A phenylalanine on a β-strand, its ring open to a partner, marked the site on this target: archease from an archaeon of the Nitrososphaerales. Archease is best known as a helper of the RNA ligase RtcB. The binder was a nanobody. Structures and binding outcomes alike were estimated by computation, and none has been measured.

Target, archease: MSQVRYRMLEHMTDAYIEAYGRDLNEAYSNAAYALTDTVVDIEKVYTEFSKVIEVQGYDLLNLLYNWLEAVLLEMQVEQNVYRAFSTTVSKDDEQWVLRAECFGEKFLAEKHHPKVEVKAVTYHLMEVFQEGNRFVLRFLLDL
Binder, starting design: DVQLVESGGGLVQPGGSLRLSCAASESIAGIKGLAWYRQGPGEQRELVAVIAKSGATYYADSVKGRFTISRDNAKNMVYLLMSNLRPEDTAVYYCNRGENSPWGQGTQVTVSS

Folding the sequences together gives this model.
Amino acid sequence: MSQVRYRMLEHMTDAYIEAYGRDLNEAYSNAAYALTDTVVDIEKVYTEFSKVIEVQGYDLLNLLYNWLEAVLLEMQVEQNVYRAFSTTVSKDDEQWVLRAECFGEKFLAEKHHPKVEVKAVTYHLMEVFQEGNRFVLRFLLDL
Amino acid sequence: DVQLVESGGGLVQPGGSLRLSCAASESIAGIKGLAWYRQGPGEQRELVAVIAKSGATYYADSVKGRFTISRDNAKNMVYLLMSNLRPEDTAVYYCNRGENSPWGQGTQVTVSS
Repeated sequence: MSQVRYRMLEHMTDAYIEAYGRDLNEAYSNAAYALTDTVVDIEKVYTEFSKVIEVQGYDLLNLLYNWLEAVLLEMQVEQNVYRAFSTTVSKDDEQWVLRAECFGEKFLAEKHHPKVEVKAVTYHLMEVFQEGNRFVLRFLLDL
Repeated sequence: DVQLVESGGGLVQPGGSLRLSCAASESIAGIKGLAWYRQGPGEQRELVAVIAKSGATYYADSVKGRFTISRDNAKNMVYLLMSNLRPEDTAVYYCNRGENSPWGQGTQVTVSS
């Protein structure tokens, strides 16, 4: 299988990421995967429990920002790391809603091997667009 | 400790179907993230599917649309229905509830003509 969830783009000081999906659900799941894999070795994270996260946004960029910030806070504040994300992105009247069942476990440094510290999700260089028959999400993580 | 025992593996032709079963020694009604993993020859164990207590599911991209995870809390069973099997699905399949739970012996699935 040659499907790619995300790739890193060149940037001098921060993590600049491009995540993909055949629909918005897959793209937003892969964005959270990429954020998590920037912070820890996501392939070492197992699915001991799940948690529901729901966020809203007035457009797709705001939704992406709020989603990634929620995932980041899970790692920073709750010390939860997630291996898998079952997301549903929908539009409800004038706003976008993302609901995710996130599968993961408590962070353990000796298991999950922290990589880089991410300070914040930013709007800088953030893009959401469709390229052929896939969605593309670009975002920059302040290190 | 909840013990999980895998069964239902076997030899199957490409395009065929199998249903794997995972029998639990205790109630699974409260278990939040029951999962199937697989490990092919010389490979790391990889996540295949997860089912939450709520019924929400996750599938790896390589199996999405072909595999279905389900749970039967009354029977203390987790299932993986595998259809349209490919040679690359050849692996030992394991069910698990998380790192704190011991791995079982698994069940071998071999897809070969």

Residues were numbered sequentially along each chain as shown, not by an antibody scheme.

The phenylalanine was target Phe103. In the starting model, Val50, Ala52 and Tyr58 of the binder's CDR2 all lay against it. Close by was target Glu101, hydrogen-bonded to binder Ser54 and touched by Ala52 and Ala56. Tyr58 also reached target Arg5 and Ala84, while the backbone of Thr57 hydrogen-bonded to Ser86. On the other side, CDR1 Lys32 rested on target Phe49, and framework residues Leu47 and Trp103 met Thr47, Arg83 and Tyr46. This design was the first "current lead".

## Variant 1: Ala56Ser and Gly98Ala

Two mutations were made together. In CDR2, Ala56 lay against target Glu101 and became serine. In CDR3, Gly98 only grazed target Glu48 and became alanine.

Set against the current lead, the Ala56Ser and Gly98Ala variant was predicted to be the inferior binder, so the lead stayed as it was. The model nonetheless showed added contacts: Ser56 hydrogen-bonded to Glu101, Ala98 packed against Glu48, and binder Glu99 now touched Tyr46. These contacts do not explain the loss, and the pair leaves open which mutation was responsible.

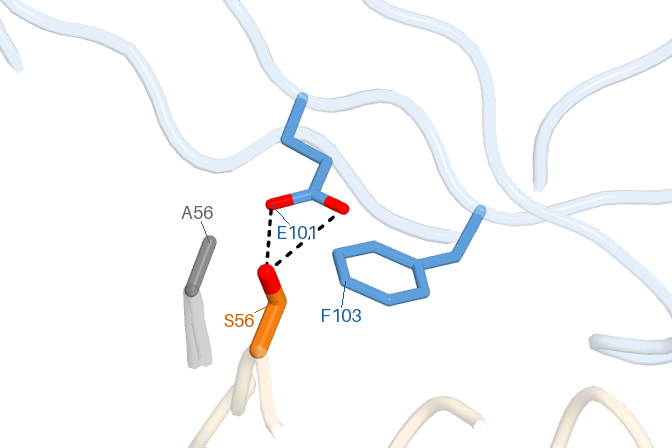
Close-up of the Ala56Ser mutation, with the old side chain in gray, the new one in orange and target residues Glu101 and Phe103 in blue. Dashes in these pictures mark polar contacts in a single prediction; only those that persist from model to model count as bonds in the text.

## Variant 2: Gly33Trp and Val50Leu

CDR1 Gly33 made slight contact with target Thr47 and Glu48 and became tryptophan. CDR2 Val50, which packed on Thr47 and Phe103, became leucine.

LOG variant=Gly33Trp+Val50Leu outcome: binder likely on par with the current lead. The lead was kept. Trp33 covered Thr47, Glu48, Phe49 and Phe103, but Leu50 kept only Phe103, and the whole binder shifted. New contacts arose from Gln44 to target Lys44, and from Tyr59 and Asp61 to Arg5. Lost were those of Lys32 with Phe49, Ala56 with Glu101 and Tyr58 with Phe103. The large aromatic ring probably gained surface in one place at the expense of others.

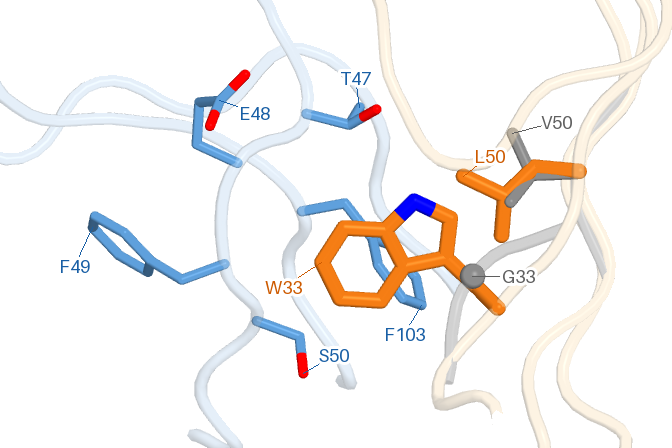
Close-up of the Gly33Trp and Val50Leu mutations, the old binder laid onto the new pose, with target residues Thr47, Glu48, Phe49, Ser50 and Phe103.

## Variant 3: Tyr58His and Asn100Thr

Tyr58 of CDR2 hydrogen-bonded to target Arg5 and packed on Ala84 and Phe103; it became histidine. Asn100 of CDR3, without a lasting contact to the target, became threonine.

Tyr58His with Asn100Thr was expected to weaken binding, and the current lead stood. The modelled placement was too uncertain for new contacts to be read. Histidine is smaller and more polar than tyrosine, so poorer cover of the hydrophobic surface is a plausible cause, though the two mutations were not separated.

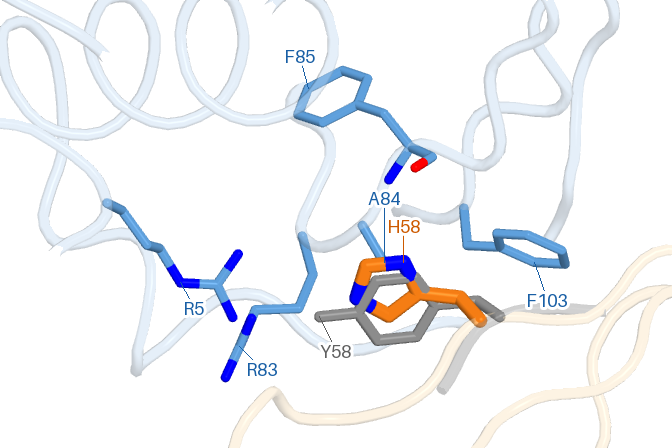
Close-up of the Tyr58His mutation, with target residues Arg5, Arg83, Ala84, Phe85 and Phe103.

## Variant 4: Thr57Gln and Asn100Lys

Thr57 of CDR2 held target Ser86 through its backbone and became glutamine. Asn100, still without a steady partner, became lysine.

The likely effect of Thr57Gln with Asn100Lys was that binding got neither stronger nor weaker, and the variant was not carried forward. Gln57 kept the backbone hydrogen bond to Ser86, as a change of side chain might well allow. Lys100 formed a salt bridge with target Glu48. That bridge brought no predicted net gain, perhaps because charged groups must give up water to pair.

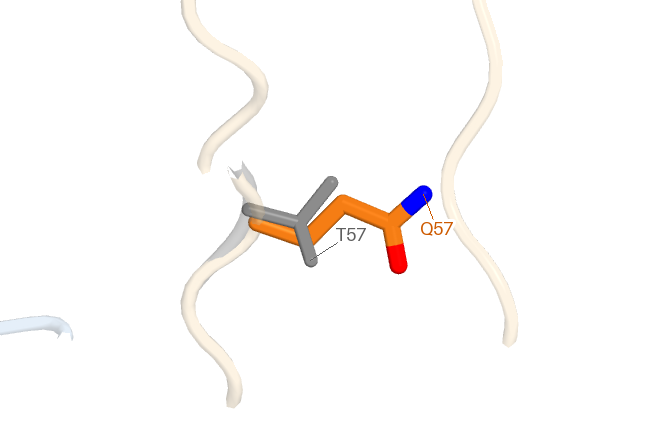
Close-up of the Thr57Gln mutation, with no target residue close enough to be drawn.

## Variant 5: Ala56Asn and Tyr58Trp

Both mutations fell in CDR2. Ala56, packed on target Glu101, became asparagine. Tyr58, bound to Arg5 and resting on Ala84 and Phe103, became tryptophan.

Set against the current lead, the Ala56Asn and Tyr58Trp variant was predicted to be superior, and it became the new lead. Asn56 kept its packing on Glu101 and added a hydrogen bond to it. Trp58 gave up the bond to Arg5 but lay on Ala84, Ser86 and Phe103. An amide suits a carboxylate, and a larger aromatic ring suits a largely nonpolar patch; either or both may have helped.

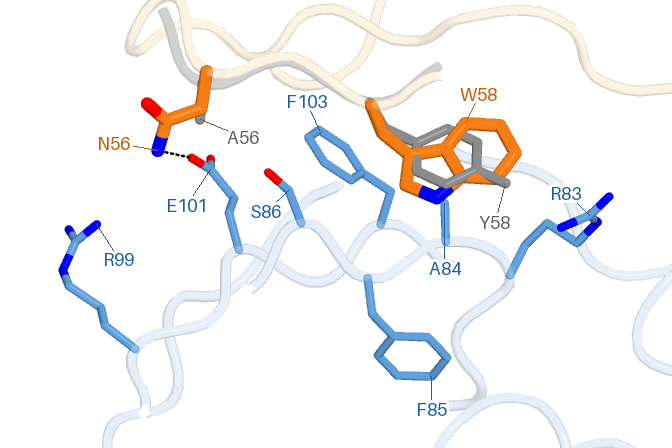
Close-up of the Tyr58Trp and Ala56Asn mutations, with target residues Arg83, Ala84, Phe85, Ser86, Arg99, Glu101 and Phe103.

## Variant 6: Thr57Gln and Gly98Leu

Thr57Gln returned, now on the new lead, where Thr57 again held Ser86 by its backbone. Gly98, which brushed target Tyr46, Thr47 and Glu48, became leucine.

LOG variant=Thr57Gln+Gly98Leu outcome: binder likely much looser than the current lead. The lead was retained. No dependable placement emerged, so the new contacts are unknown. Since Thr57Gln had been tolerated beside Asn100Lys, the bulk of leucine at position 98 is the likelier problem, though this pair alone cannot prove it.

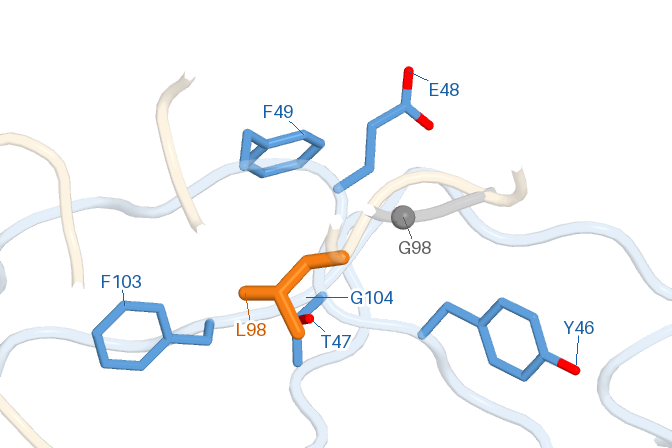
Close-up of the Gly98Leu mutation, the variant laid onto the earlier design's pose, with target residues Tyr46, Thr47, Glu48, Phe49, Phe103 and Gly104.

## Variant 7: Gly98Val

Here Gly98 changed alone, from its light touch on target Tyr46, Thr47 and Glu48 to valine.

Gly98Val was expected to weaken binding severely, and the current lead remained. Again the model gave no trustworthy placement. With a single mutation, the predicted loss belonged to valine itself, which suggests that there was little room for a branched side chain here.

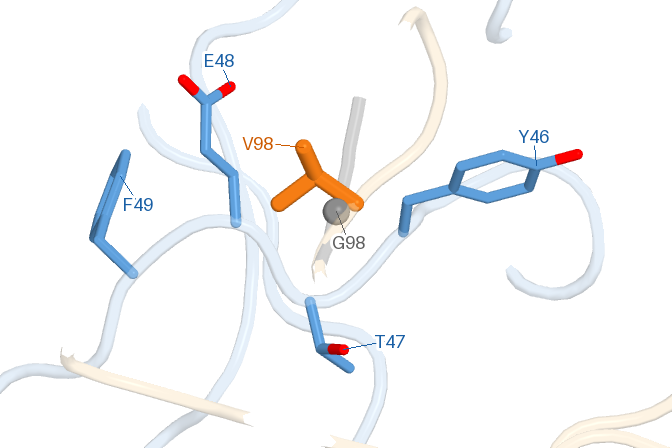
Close-up of the Gly98Val mutation, the variant laid onto the earlier design's pose, with target residues Tyr46, Thr47, Glu48 and Phe49.

## Variant 8: Trp58Phe

Trp58, lying on target Ala84, Ser86 and Phe103, became phenylalanine.

The likely effect of Trp58Phe was that binding got weaker, and tryptophan was kept. Phe58 held only Ala84. Elsewhere, Tyr37 gained hydrogen bonds to Thr47 and Asp61 a salt bridge with Arg5, while Lys32 left Phe49 and Glu99 moved away from the like charge of Glu48. The smaller ring probably covered too little, and the new polar contacts did not make up for it in the prediction.

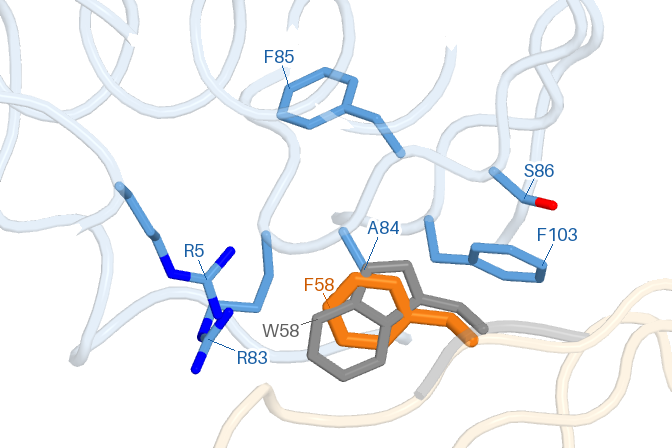
Close-up of the Trp58Phe mutation, with target residues Arg5, Arg83, Ala84, Phe85, Ser86 and Phe103.

## Variant 9: Glu99Pro

CDR3 Glu99 packed on target Glu48 despite the like charge and became proline.

Set against the current lead, the Glu99Pro variant was predicted to be inferior, and the lead held. Pro99 packed on both Glu48 and Glu105, and the repulsion was gone. The contacts therefore give no reason for the loss.

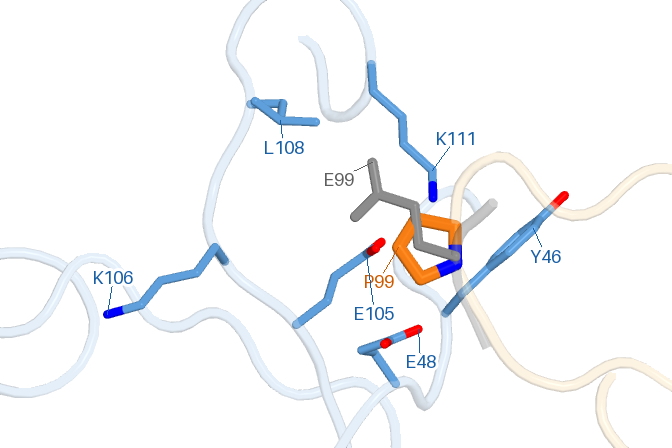
Close-up of the Glu99Pro mutation, with target residues Tyr46, Glu48, Glu105, Lys106, Leu108 and Lys111.

## Variant 10: Ile51Glu and Trp58Arg

In CDR2, Ile51, which just reached target Phe103, became glutamate. Trp58, on Ala84, Ser86 and Phe103, became arginine.

LOG variant=Ile51Glu+Trp58Arg outcome: binder likely far looser than the current lead. The lead was unchanged. The binder's position could not be modelled reliably. Two hydrophobic side chains had given way to charged ones near Phe103, a poor chemical match that may account for the drop; their shares cannot be told apart.

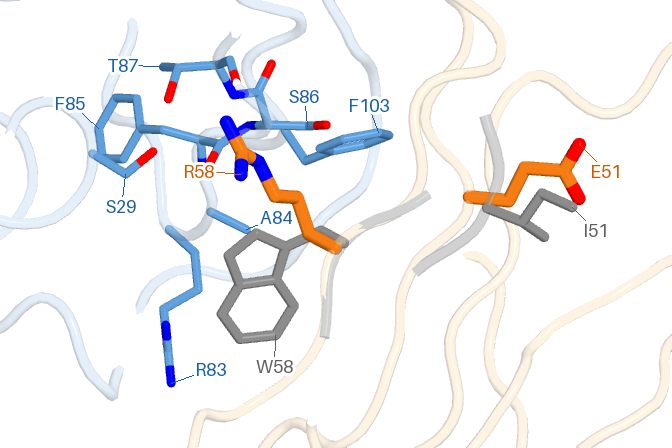
Close-up of the Trp58Arg and Ile51Glu mutations, the variant laid onto the earlier design's pose, with target residues Ser29, Arg83, Ala84, Phe85, Ser86, Thr87 and Phe103.

## Variant 11: Gly98Glu

Gly98, still only brushing target Tyr46, Thr47 and Glu48, became glutamate.

Gly98Glu was expected to weaken binding, and glycine was kept. Glu98 sat near the like charge of Glu48. Its neighbor Glu99 moved off Glu48, touched Tyr46 and formed a salt bridge with target Lys111. Repulsion at Glu48 may have added to the apparent shortage of room for a side chain at position 98.

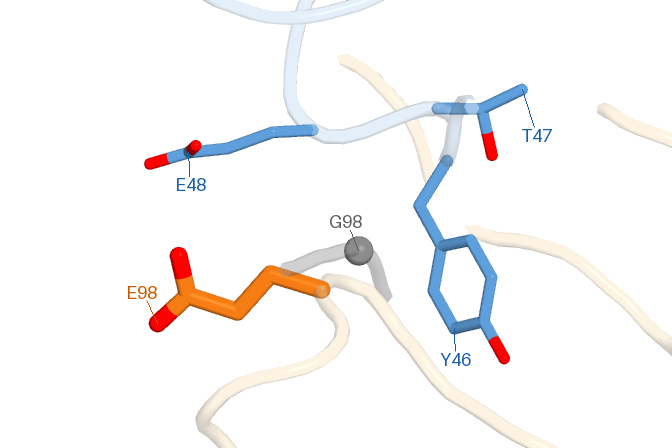
Close-up of the Gly98Glu mutation, with target residues Tyr46, Thr47 and Glu48.

## Variant 12: Ile51Leu

Ile51, at the fringe of target Phe103, became leucine, an isomer of the same size.

The likely effect of Ile51Leu was that binding got weaker, and the current lead stayed. Leu51 had no steady contact with the target. Losing so faint a touch hardly explains the result; a change in how the loop packs is possible but was not shown.

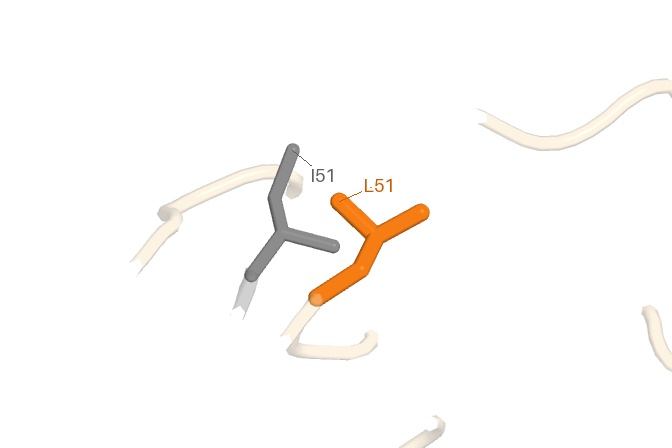
Close-up of the Ile51Leu mutation, with no target residue close enough to be drawn.

## Variant 13: Gly33Glu and Ile51Val

Gly33, lightly touching target Thr47 and Glu48, became glutamate. Ile51, by Phe103, became valine.

Set against the current lead, the Gly33Glu and Ile51Val variant was predicted to be far inferior, and it was dropped. No contacts could be read with confidence. A negative charge beside Glu48 is a likely contributor, but Ile51Val may have had a part.

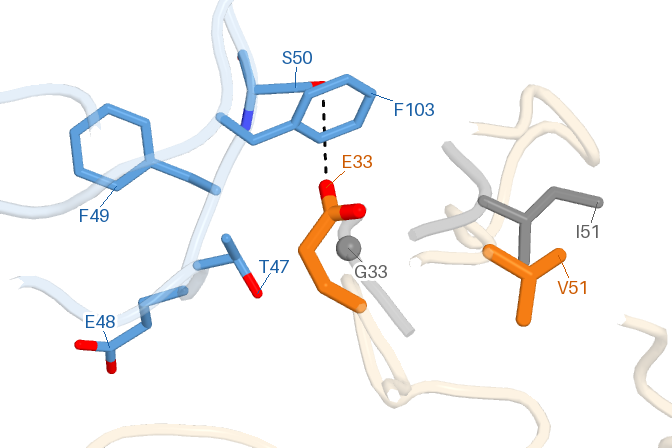
Close-up of the Gly33Glu and Ile51Val mutations, with target residues Thr47, Glu48, Phe49, Ser50 and Phe103.

## Variant 14: Lys32Asn

CDR1 Lys32, whose side chain lay on target Phe49, became asparagine.

LOG variant=Lys32Asn outcome: binder likely much tighter than the current lead. It became the new lead. Asn32 hydrogen-bonded to target Ser50, and the backbone of Gly33 gained a hydrogen bond to Thr47. A short, neutral, polar side chain probably suited Ser50 better than a long charged one.

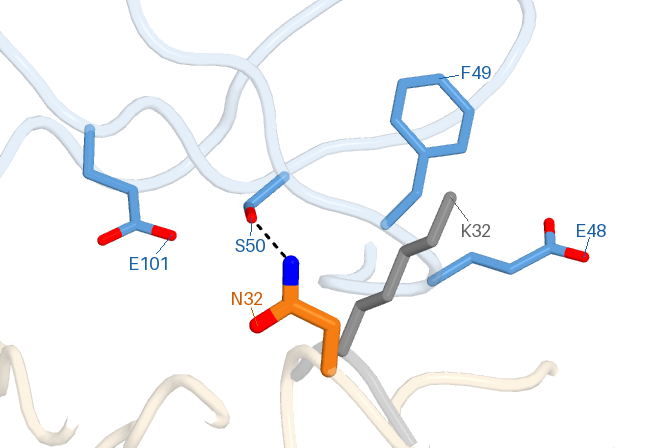
Close-up of the Lys32Asn mutation, with target residues Glu48, Phe49, Ser50 and Glu101.

## Variant 15: Asn32Gln and Asn100Ser

Asn32, bonded to target Ser50, became glutamine. Asn100, which in this lead packed on Tyr46, became serine.

Asn32Gln with Asn100Ser was expected to improve binding, and the variant was carried forward as the lead. Gln32 packed on Phe49 while its side chain hydrogen-bonded to the backbone of Ser50. Ser100 merely skimmed Tyr46 and Lys111. The longer amide, able to serve both neighbors, may explain the gain, but the effect of Asn100Ser was not isolated.

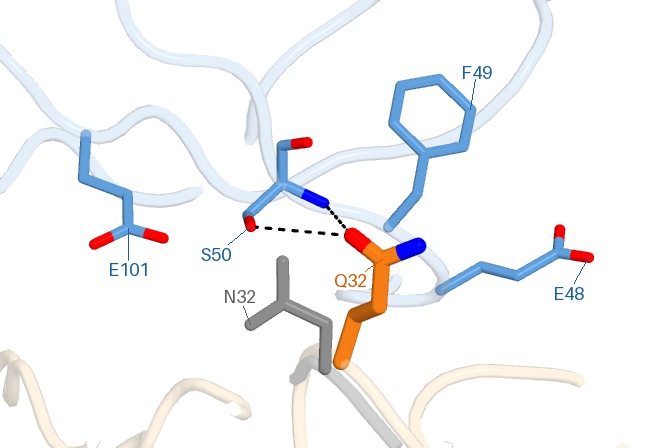
Close-up of the Asn32Gln mutation, with target residues Glu48, Phe49, Ser50 and Glu101.

## The final design

The last lead was the best overall and was predicted to bind far more tightly than the start. It carried Lys32Gln, Ala56Asn, Tyr58Trp and Asn100Ser.

Binder, final design: DVQLVESGGGLVQPGGSLRLSCAASESIAGIQGLAWYRQGPGEQRELVAVIAKSGNTWYADSVKGRFTISRDNAKNMVYLLMSNLRPEDTAVYYCNRGESSPWGQGTQVTVSS

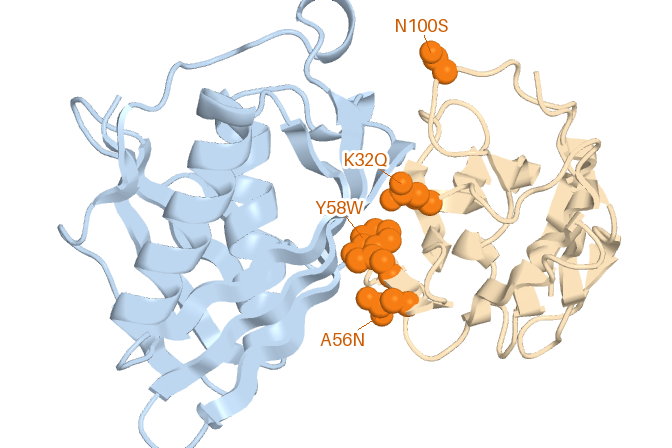
The whole final complex, with the target in pale blue, the binder in pale orange and the side chains that differ from the start as orange spheres.

## What this target wants from a binder

The predictions favored a broad aromatic side chain at binder position 58, over target Ala84, Phe85 and Ser86. Tryptophan outdid phenylalanine in a direct comparison, and the pairs containing histidine or arginine also fared poorly. At position 32 they favored a neutral amide over lysine: asparagine was clearly supported alone, while glutamine's further gain came alongside Asn100Ser. Asparagine at 56 suited target Glu101, though its benefit was never separated from that of Trp58.

Position 98 is best left as glycine. Valine and glutamate each lost alone, and alanine and leucine lost in pairs; in the final model, the backbone of Gly98 hydrogen-bonded with Thr47 and Glu48. Isoleucine is the safest choice at 51, where even leucine lost. Glycine at 33 also looks sound, since tryptophan there brought no net gain in its pair and glutamate appeared in a failed one. Position 57 seemed more tolerant, as its contact with Ser86 ran through the backbone.

Above all, the predictions advise against adding negative charge near target Glu48, or charge of either sign in the hydrophobic part of CDR2. They also caution that an extra contact in a model, even a salt bridge, does not guarantee a better predicted binder.